# Side-chain variants of a minibinder against an actinomycete winged helix protein

The site on this winged helix DNA-binding domain-containing protein, from Actinomycetes, posed a problem of mixed chemistry. Its helices presented small alanines beside bulky leucines and phenylalanines, with serines and charged residues nearby. A binder had to cover this uneven nonpolar surface without burying polar groups that lacked partners.

Target sequence: MYPGFDEVIHPQPRLSIMALLAAADWAEFGFIRDSVGLSDSALSKHLSTLEQAAYVTIRKTNTGRRRTTDLRLTRQGRAAFDAHVSALQALIAAARTPPEGEPPPGS

Starting minibinder, 76 residues: PSYYERLVRRIEEVRARLSDERPRRFLFGLKVVLQFRAARGENSAADVKRTALEFFRRLGPKSPELRALRESIRAS

Modelled complex:
Amino acid sequence: MYPGFDEVIHPQPRLSIMALLAAADWAEFGFIRDSVGLSDSALSKHLSTLEQAAYVTIRKTNTGRRRTTDLRLTRQGRAAFDAHVSALQALIAAARTPPEGEPPPGS
Amino acid sequence: PSYYERLVRRIEEVRARLSDERPRRFLFGLKVVLQFRAARGENSAADVKRTALEFFRRLGPKSPELRALRESIRAS
């Protein structure tokens, strides 16, 4: 078990959403949908899961002519994402460890 | 190796050389998005190139290393 591994973040659709939001301050629903390649309903369900974990905030704005849905990471979500990425890096490094008796990679 | 595989490898090579968190997060995000799309069969050179260039357009930091990578994708 790697400290920081997060089962809410790990599934590829949610990992992709979190990674995109970590790269941006915020993003519109449509951009996330198109970048990740999900349907509206699938994206909505994943965002609800992330919101319930307190990892994202969802803001819906109605300006009379337009409705927008904006997403951003919470401070907790950013911390959880960073910890998860560190755990993935450790897992990948362990999977590359050669059989006993070989020098470590990059020596 | 496919264009997809070459681009993901290139992204990781560039990311490994960067020290700034913002471009590193950007490249990790691009890689993860490309990998998820590839897992669903959206890994043709055209799909990968379009996805990467849109990611740069919307989110790309203005570092010299990322600018060079974007231009190499446009040229490929």

All structures, and all judgments of whether a mutation strengthened, weakened or preserved binding, were computed rather than measured.

Binder helix 2 initially lay across target L15, S16, A19, V36, F81 and V85, while helix 3 covered target L20, A24 and F31. Each step was compared with the parent sequence, meaning the best design up to that point. Residues belong to the binder unless identified as the target's.

## F36L

With F36L in place, the binder was predicted to bind far more loosely. The ring of F36, on helix 2, had rested against target Q12, P13, S16, V36 and L38, whereas leucine only grazed target Q12 and S16. V32 and R40 also lost contacts, although F26 gained one with target A23. In this pose, leucine was probably too small to span the patch.

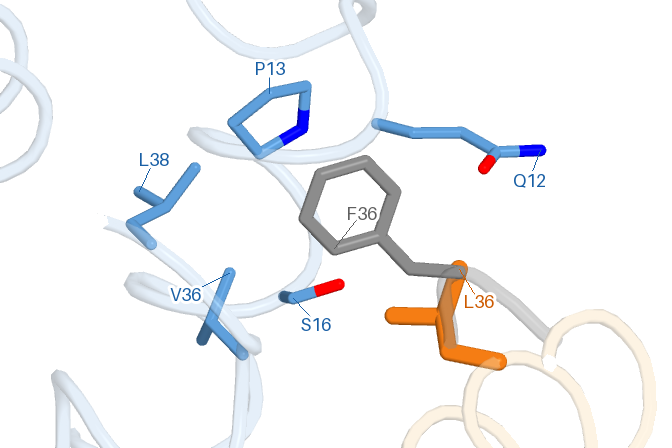
F36L beside target Q12, P13, S16, V36 and L38, with the old side chain gray, the new one orange and target residues blue. The close-ups each come from a single predicted structure, whose polar contacts are dashed; the text follows the consensus of the predictions, so the two can differ.

## R25F/V33M

Predicted affinity following R25F/V33M decreased sharply. On helix 2, R25 had formed a salt bridge with target D82, and V33 had lain against target V36. Phenylalanine cannot supply that charge, but the variant could not be placed reliably and neither mutation was isolated.

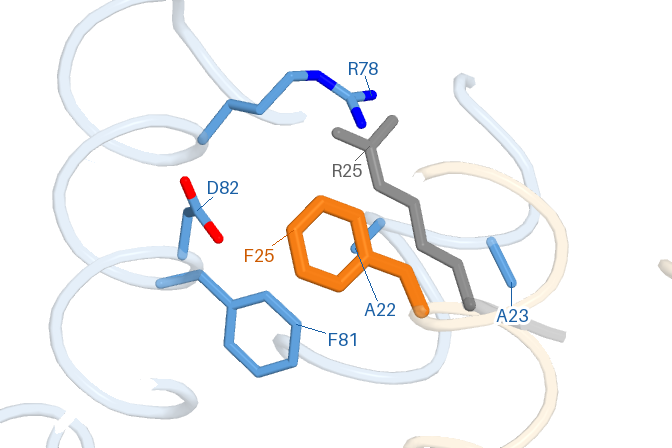
R25F beside target A22, A23, R78, F81 and D82.

## F28P

F28P was predicted to make the binder much less potent. F28 had covered target A19, F81 and V85, and no dependable complex emerged without it. Proline probably both removed this hydrophobic cover and disturbed helix 2.

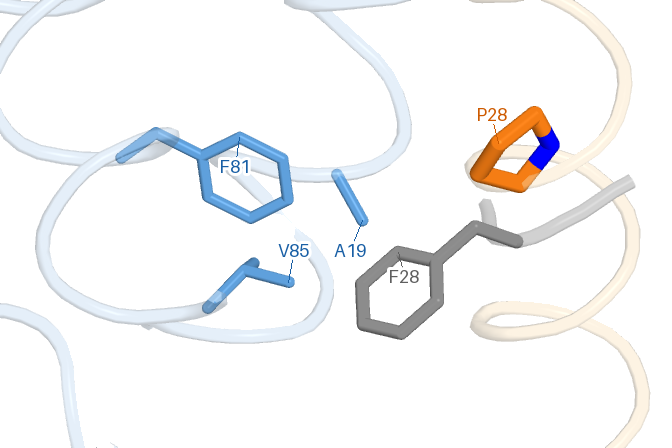
F28P beside target A19, F81 and V85.

## V33F

V33F greatly loosened the binder's modelled grip. Valine had contacted target V36, while the position of phenylalanine remained uncertain. The larger ring may not have fitted with the surrounding side chains as they then stood.

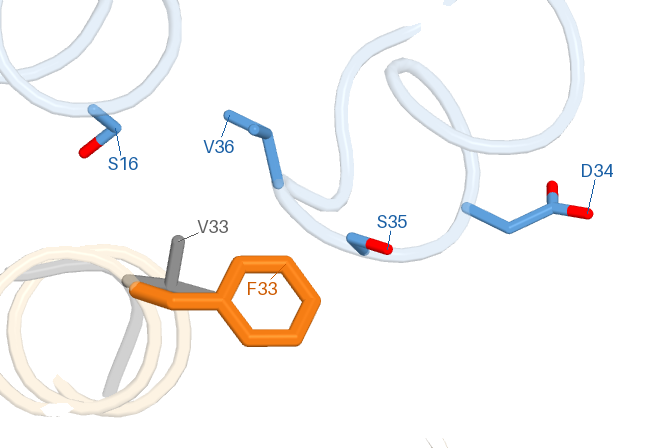
V33F laid onto the parent pose, near target S16, D34, S35 and V36.

## F36Q/R37L

Computed affinity following F36Q/R37L turned out far lower, with no trustworthy binding geometry. The pair removed both the ring beside target P13 and V36 and the arginine that hydrogen-bonded to the backbone of target D34 and S35. Either loss could have contributed.

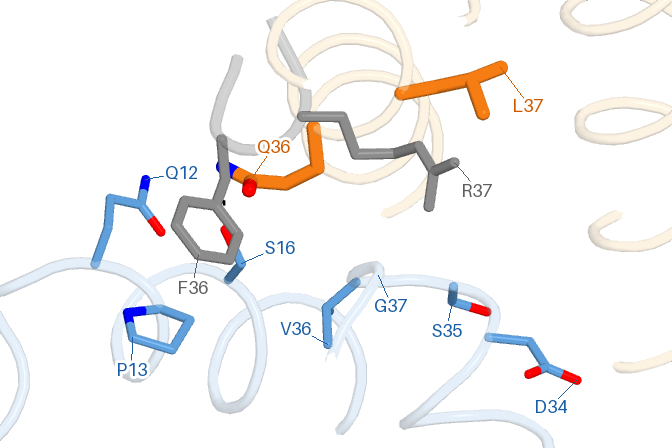
F36Q/R37L beside target Q12, P13, S16 and D34 to G37.

## G29Y

Once G29Y was introduced, the binder was expected to bind much more loosely. G29, on helix 2, had lightly touched target A19. Although the variant's placement was unresolved, tyrosine plausibly needed more room than this close approach allowed.

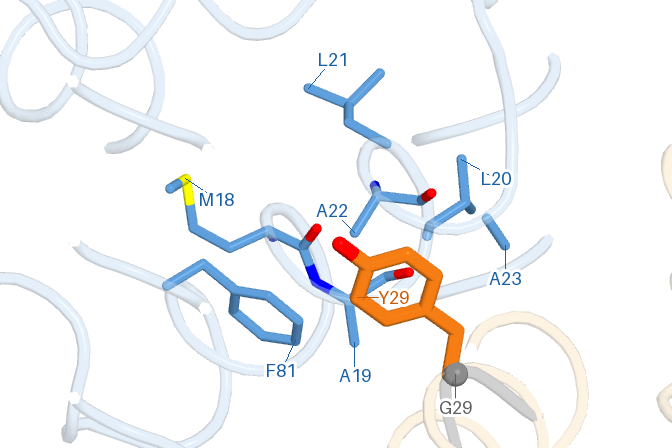
G29Y laid onto the parent pose, near target A19, A22, A23 and F81.

## F55L/L59D

Following F55L/L59D, modelled affinity fell steeply. On helix 3, F55 had met target L20, and L59 had met target A24 and F31. No reliable pose remained. Shrinking one side chain and charging the other probably suited this nonpolar patch poorly, though their effects were not separated.

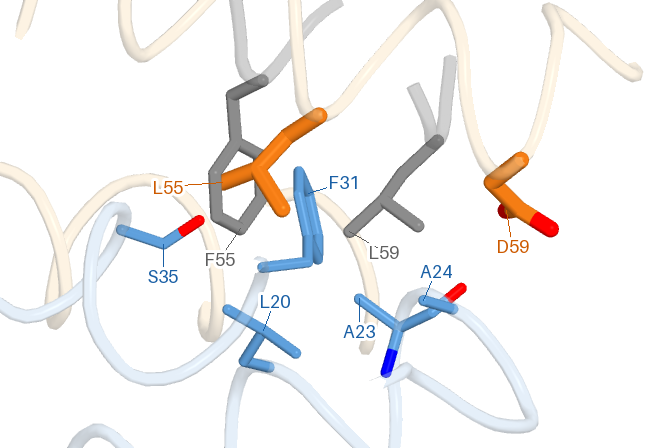
F55L/L59D beside target L20, A23, A24, F31 and S35.

## R25Y

R25Y was predicted to render the binder far less potent and left its orientation uncertain. Arginine had touched target A22 and paired with target D82, despite the like charge of target R78 nearby. An aromatic ring apparently could not replace this long, charged side chain.

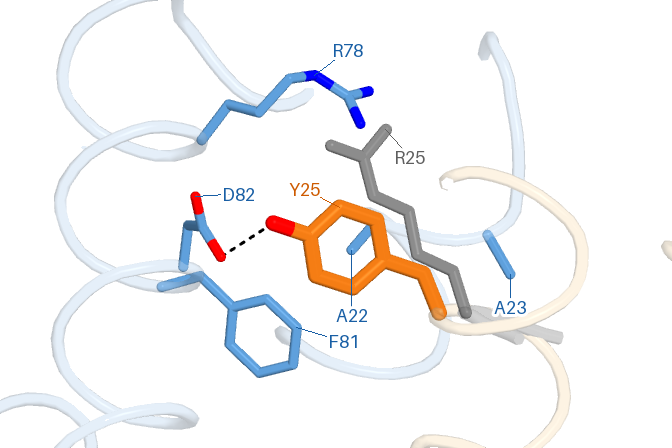
R25Y beside target A22, A23, R78, F81 and D82.

## F26M/R40H

F26M/R40H loosened the predicted grip. Residue 26 only brushed target A23 in either form. R40, further along helix 2, had hydrogen-bonded to the backbone of target V36 and G37, whereas the shorter histidine made no lasting contact. That loss was a plausible cause, but it was not tested alone.

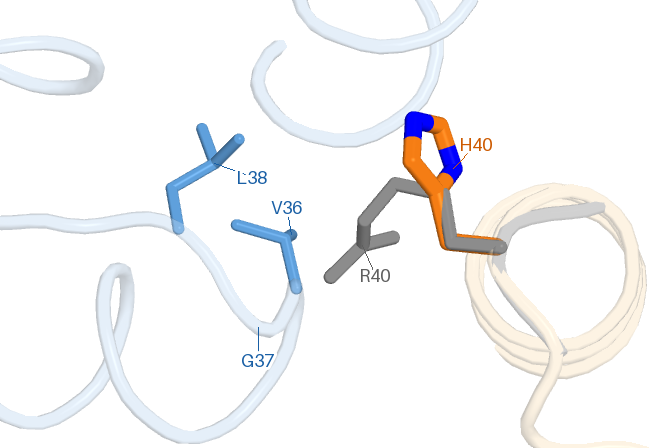
R40H beside target V36, G37 and L38.

## R15Q

Predicted affinity following R15Q turned out lower. R15, on helix 1, had skimmed target Q89, and glutamine kept no persistent contact. R40 also lost its hydrogen bond to the backbone of target V36, an indirect change that the contacts did not explain.

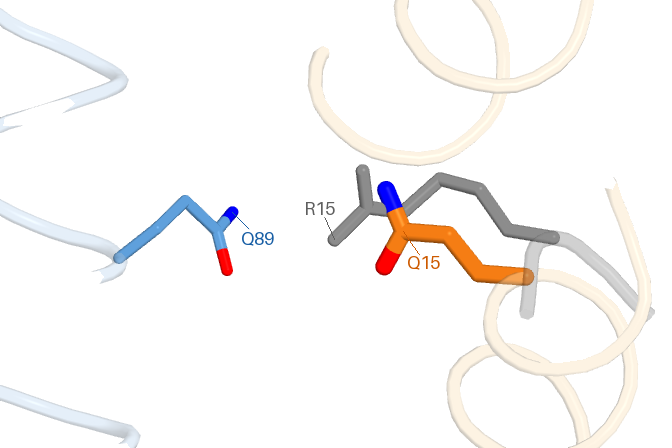
R15Q beside target Q89.

## S19T/R37K

With S19T/R37K in place, the binder was predicted to bind more tightly. K37 lay against target V36, replacing arginine's hydrogen bonds to the backbone of target D34 and S35. Loop residue 19 had no regular contact before or after. Lysine's aliphatic stem may have suited the valine, but neither mutation could be credited alone. Both entered the parent sequence.

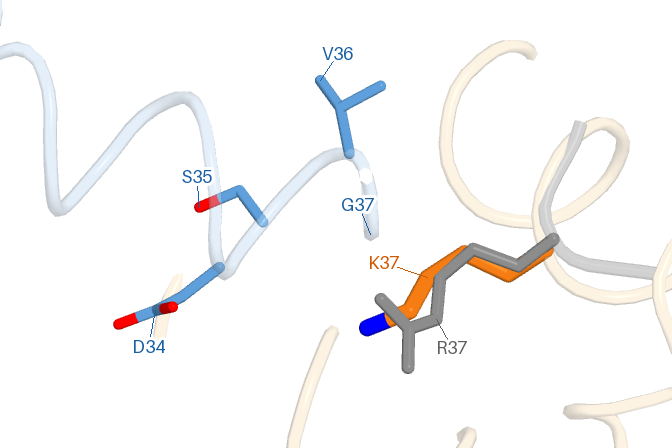
R37K beside target D34, S35, V36 and G37.

## K37W

Computed affinity following K37W increased over that of the new parent sequence. Where lysine had met only target V36, tryptophan spread across target S35, V36 and G37 and hydrogen-bonded to the backbone of target S35. The broad indole apparently outweighed the loss of contact between R40 and target G37. K37W was carried forward.

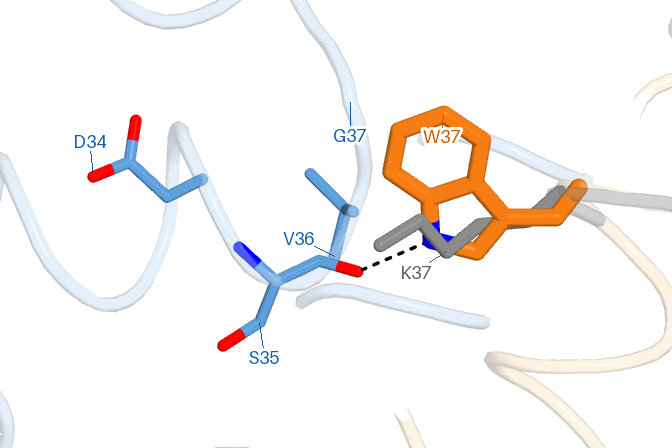
K37W beside target D34, S35, V36 and G37.

## V32F/V33L

V32F/V33L was expected to make the binder much less potent. V32 had nestled against target L15, S16 and A19, while V33 only grazed target S16, S35 and V36. Enlarging both may have crowded helix 2 against the target, but no dependable structure was available to confirm this.

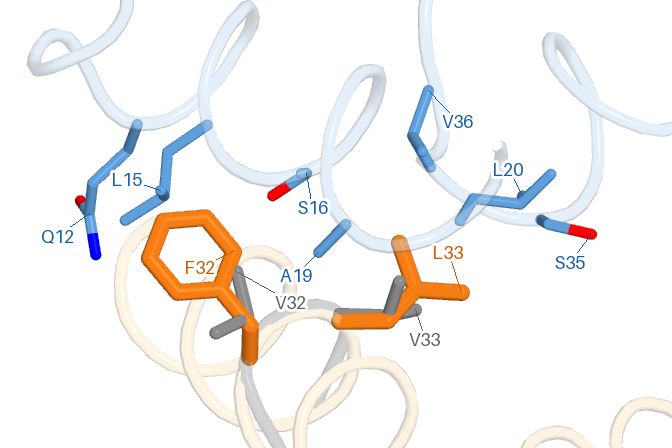
V32F/V33L laid onto the parent pose, near target L15, S16, A19, S35 and V36.

## V33F/F36L

V33F/F36L tightened the modelled grip, and the pose shifted. F33 engaged target S16, A19, L20 and S35, where valine had made only glancing contacts. L36 settled on target L15 and S16, leaving most of the old ring's patch. R22 gained contacts with target A23 and A24, and R25 with target R78. Meanwhile, F28 left target A19, V32 left target L15, and W37 lost its hydrogen bond.

Each mutation alone had greatly weakened predicted binding in the starting design. Together they may have redistributed bulk along one turn of helix 2, letting it reseat, although T19 and W37 could also have mattered. The pair joined the parent sequence.

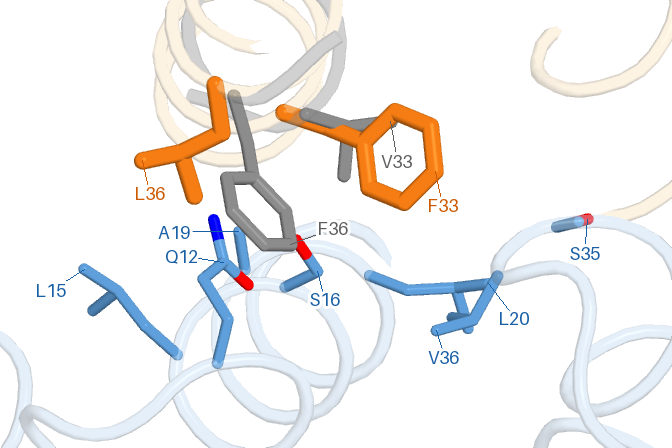
V33F/F36L with the old binder laid onto the new pose, near target L15, S16, A19, L20 and S35.

## F26V/F33M

Predicted affinity following F26V/F33M turned out far lower, and the binder could not be positioned with confidence. F26 had covered target A23, and F33 had spanned target S16, A19, L20 and S35. Losing either ring could have left nonpolar surface poorly covered.

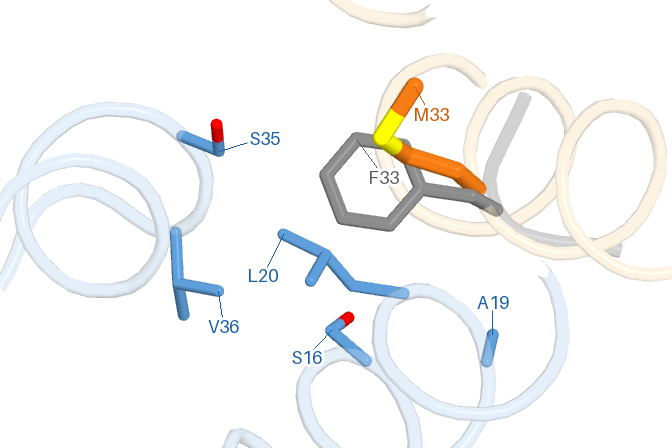
F33M laid onto the parent pose, near target S16, A19, L20, S35 and V36.

## R22K/F28Y

With R22K/F28Y, the binder was predicted to bind about as before. K22 formed a salt bridge with target D25, replacing arginine's contacts with target A24 and the backbone of target A23. Y28 kept the contact with target F81 but lost that with target V85. Gains and losses may have balanced, and the parent sequence was retained.

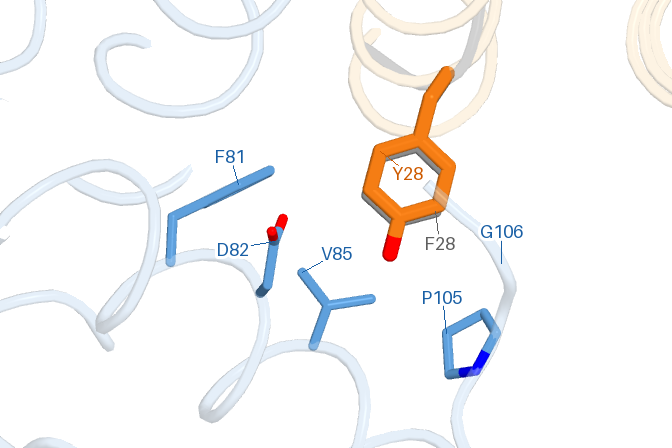
F28Y beside target F81, D82 and V85.

## R25K/V32R

Computed affinity following R25K/V32R decreased greatly, with no reliable pose. R25 had lain along target R78, and V32 now sat among target A19, F81 and V85. Burying arginine in that hydrophobic cluster was a likely penalty, though R25K could not be excluded.

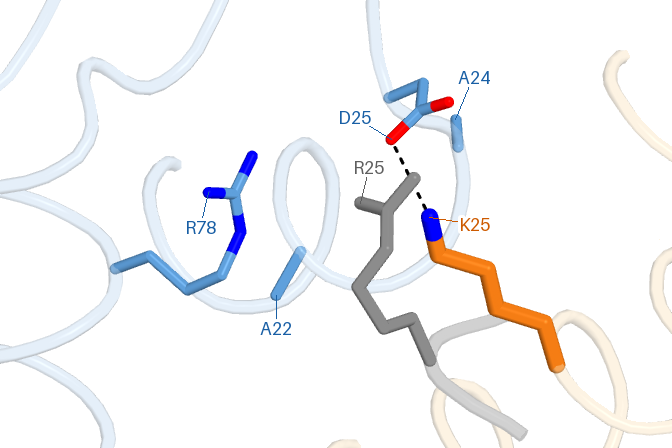
R25K beside target A22, A24, D25 and R78.

## G29A

G29A greatly loosened the predicted grip. Glycine had only skimmed target A19, A22 and A23. Alanine pressed against the latter two, while R22 lost its hydrogen bond to target A23 and its contact with target A24. As with tyrosine, added bulk here seemed to hinder a close approach.

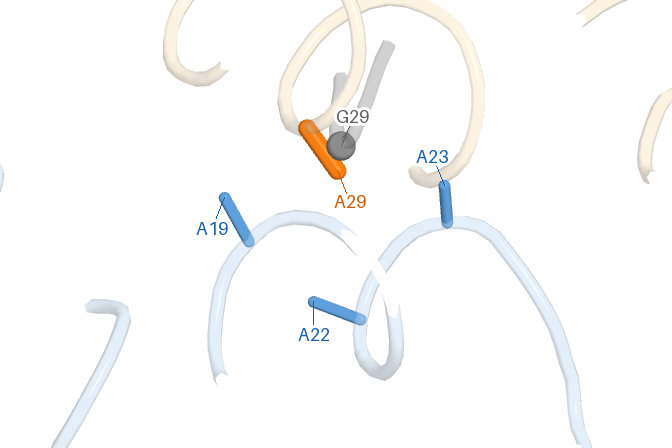
G29A beside target A19, A22 and A23.

## Y3F

Y3F was predicted to leave the binder about equally potent. Neither ring at this helix 1 position made sustained contact with the target, so the hydroxyl probably mattered little. The mutation was not kept.

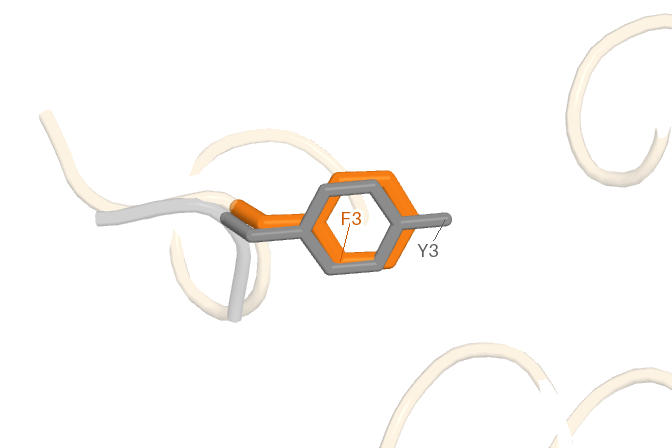
Y3F, with no target residue close enough to be drawn.

## S19T/V33F/F36L/R37W and the preferences of the site

The best design overall carried S19T/V33F/F36L/R37W. It was predicted to bind far better than the start, and its interface was modelled with confidence.

Final sequence: PSYYERLVRRIEEVRARLTDERPRRFLFGLKVFLQLWAARGENSAADVKRTALEFFRRLGPKSPELRALRESIRAS

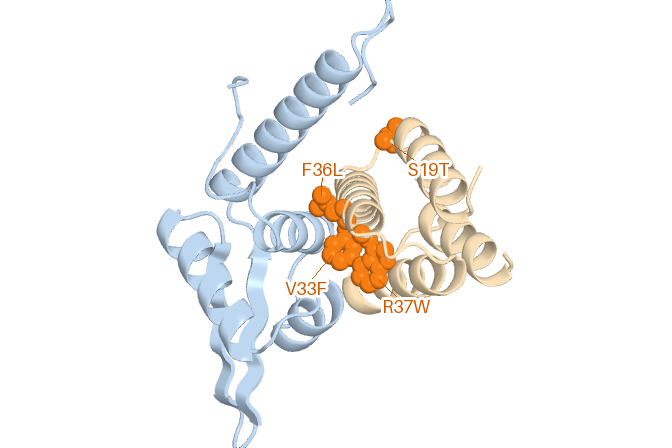
The final complex, with the target pale blue, the binder pale orange and side chains that differ from the start as orange spheres.

The predictions favored a closely fitted hydrophobic face on helix 2. This placed an aromatic residue at 28 and a compact valine at 32 against target F81 and V85, F26 over target A23, and glycine at 29 opposite the target's alanines. F33 and L36 were favored as a pair around target S16. Tryptophan was preferred to lysine at 37 before the pose shifted, although it was not among the final pose's main contacts.

On helix 3, the favored design kept nonpolar F55 and L59 over target L20 and F31. Arginines lined the rim, with R22 at the backbone of target A23, R25 along target R78, and R58 paired with target E28.

The predictions argued against added bulk at 29, proline at 28, aromatic residues at 25, and V33F or F36L alone in the starting design. Charge at 32 or 59 also appeared unfavorable, though that evidence came only from paired mutations.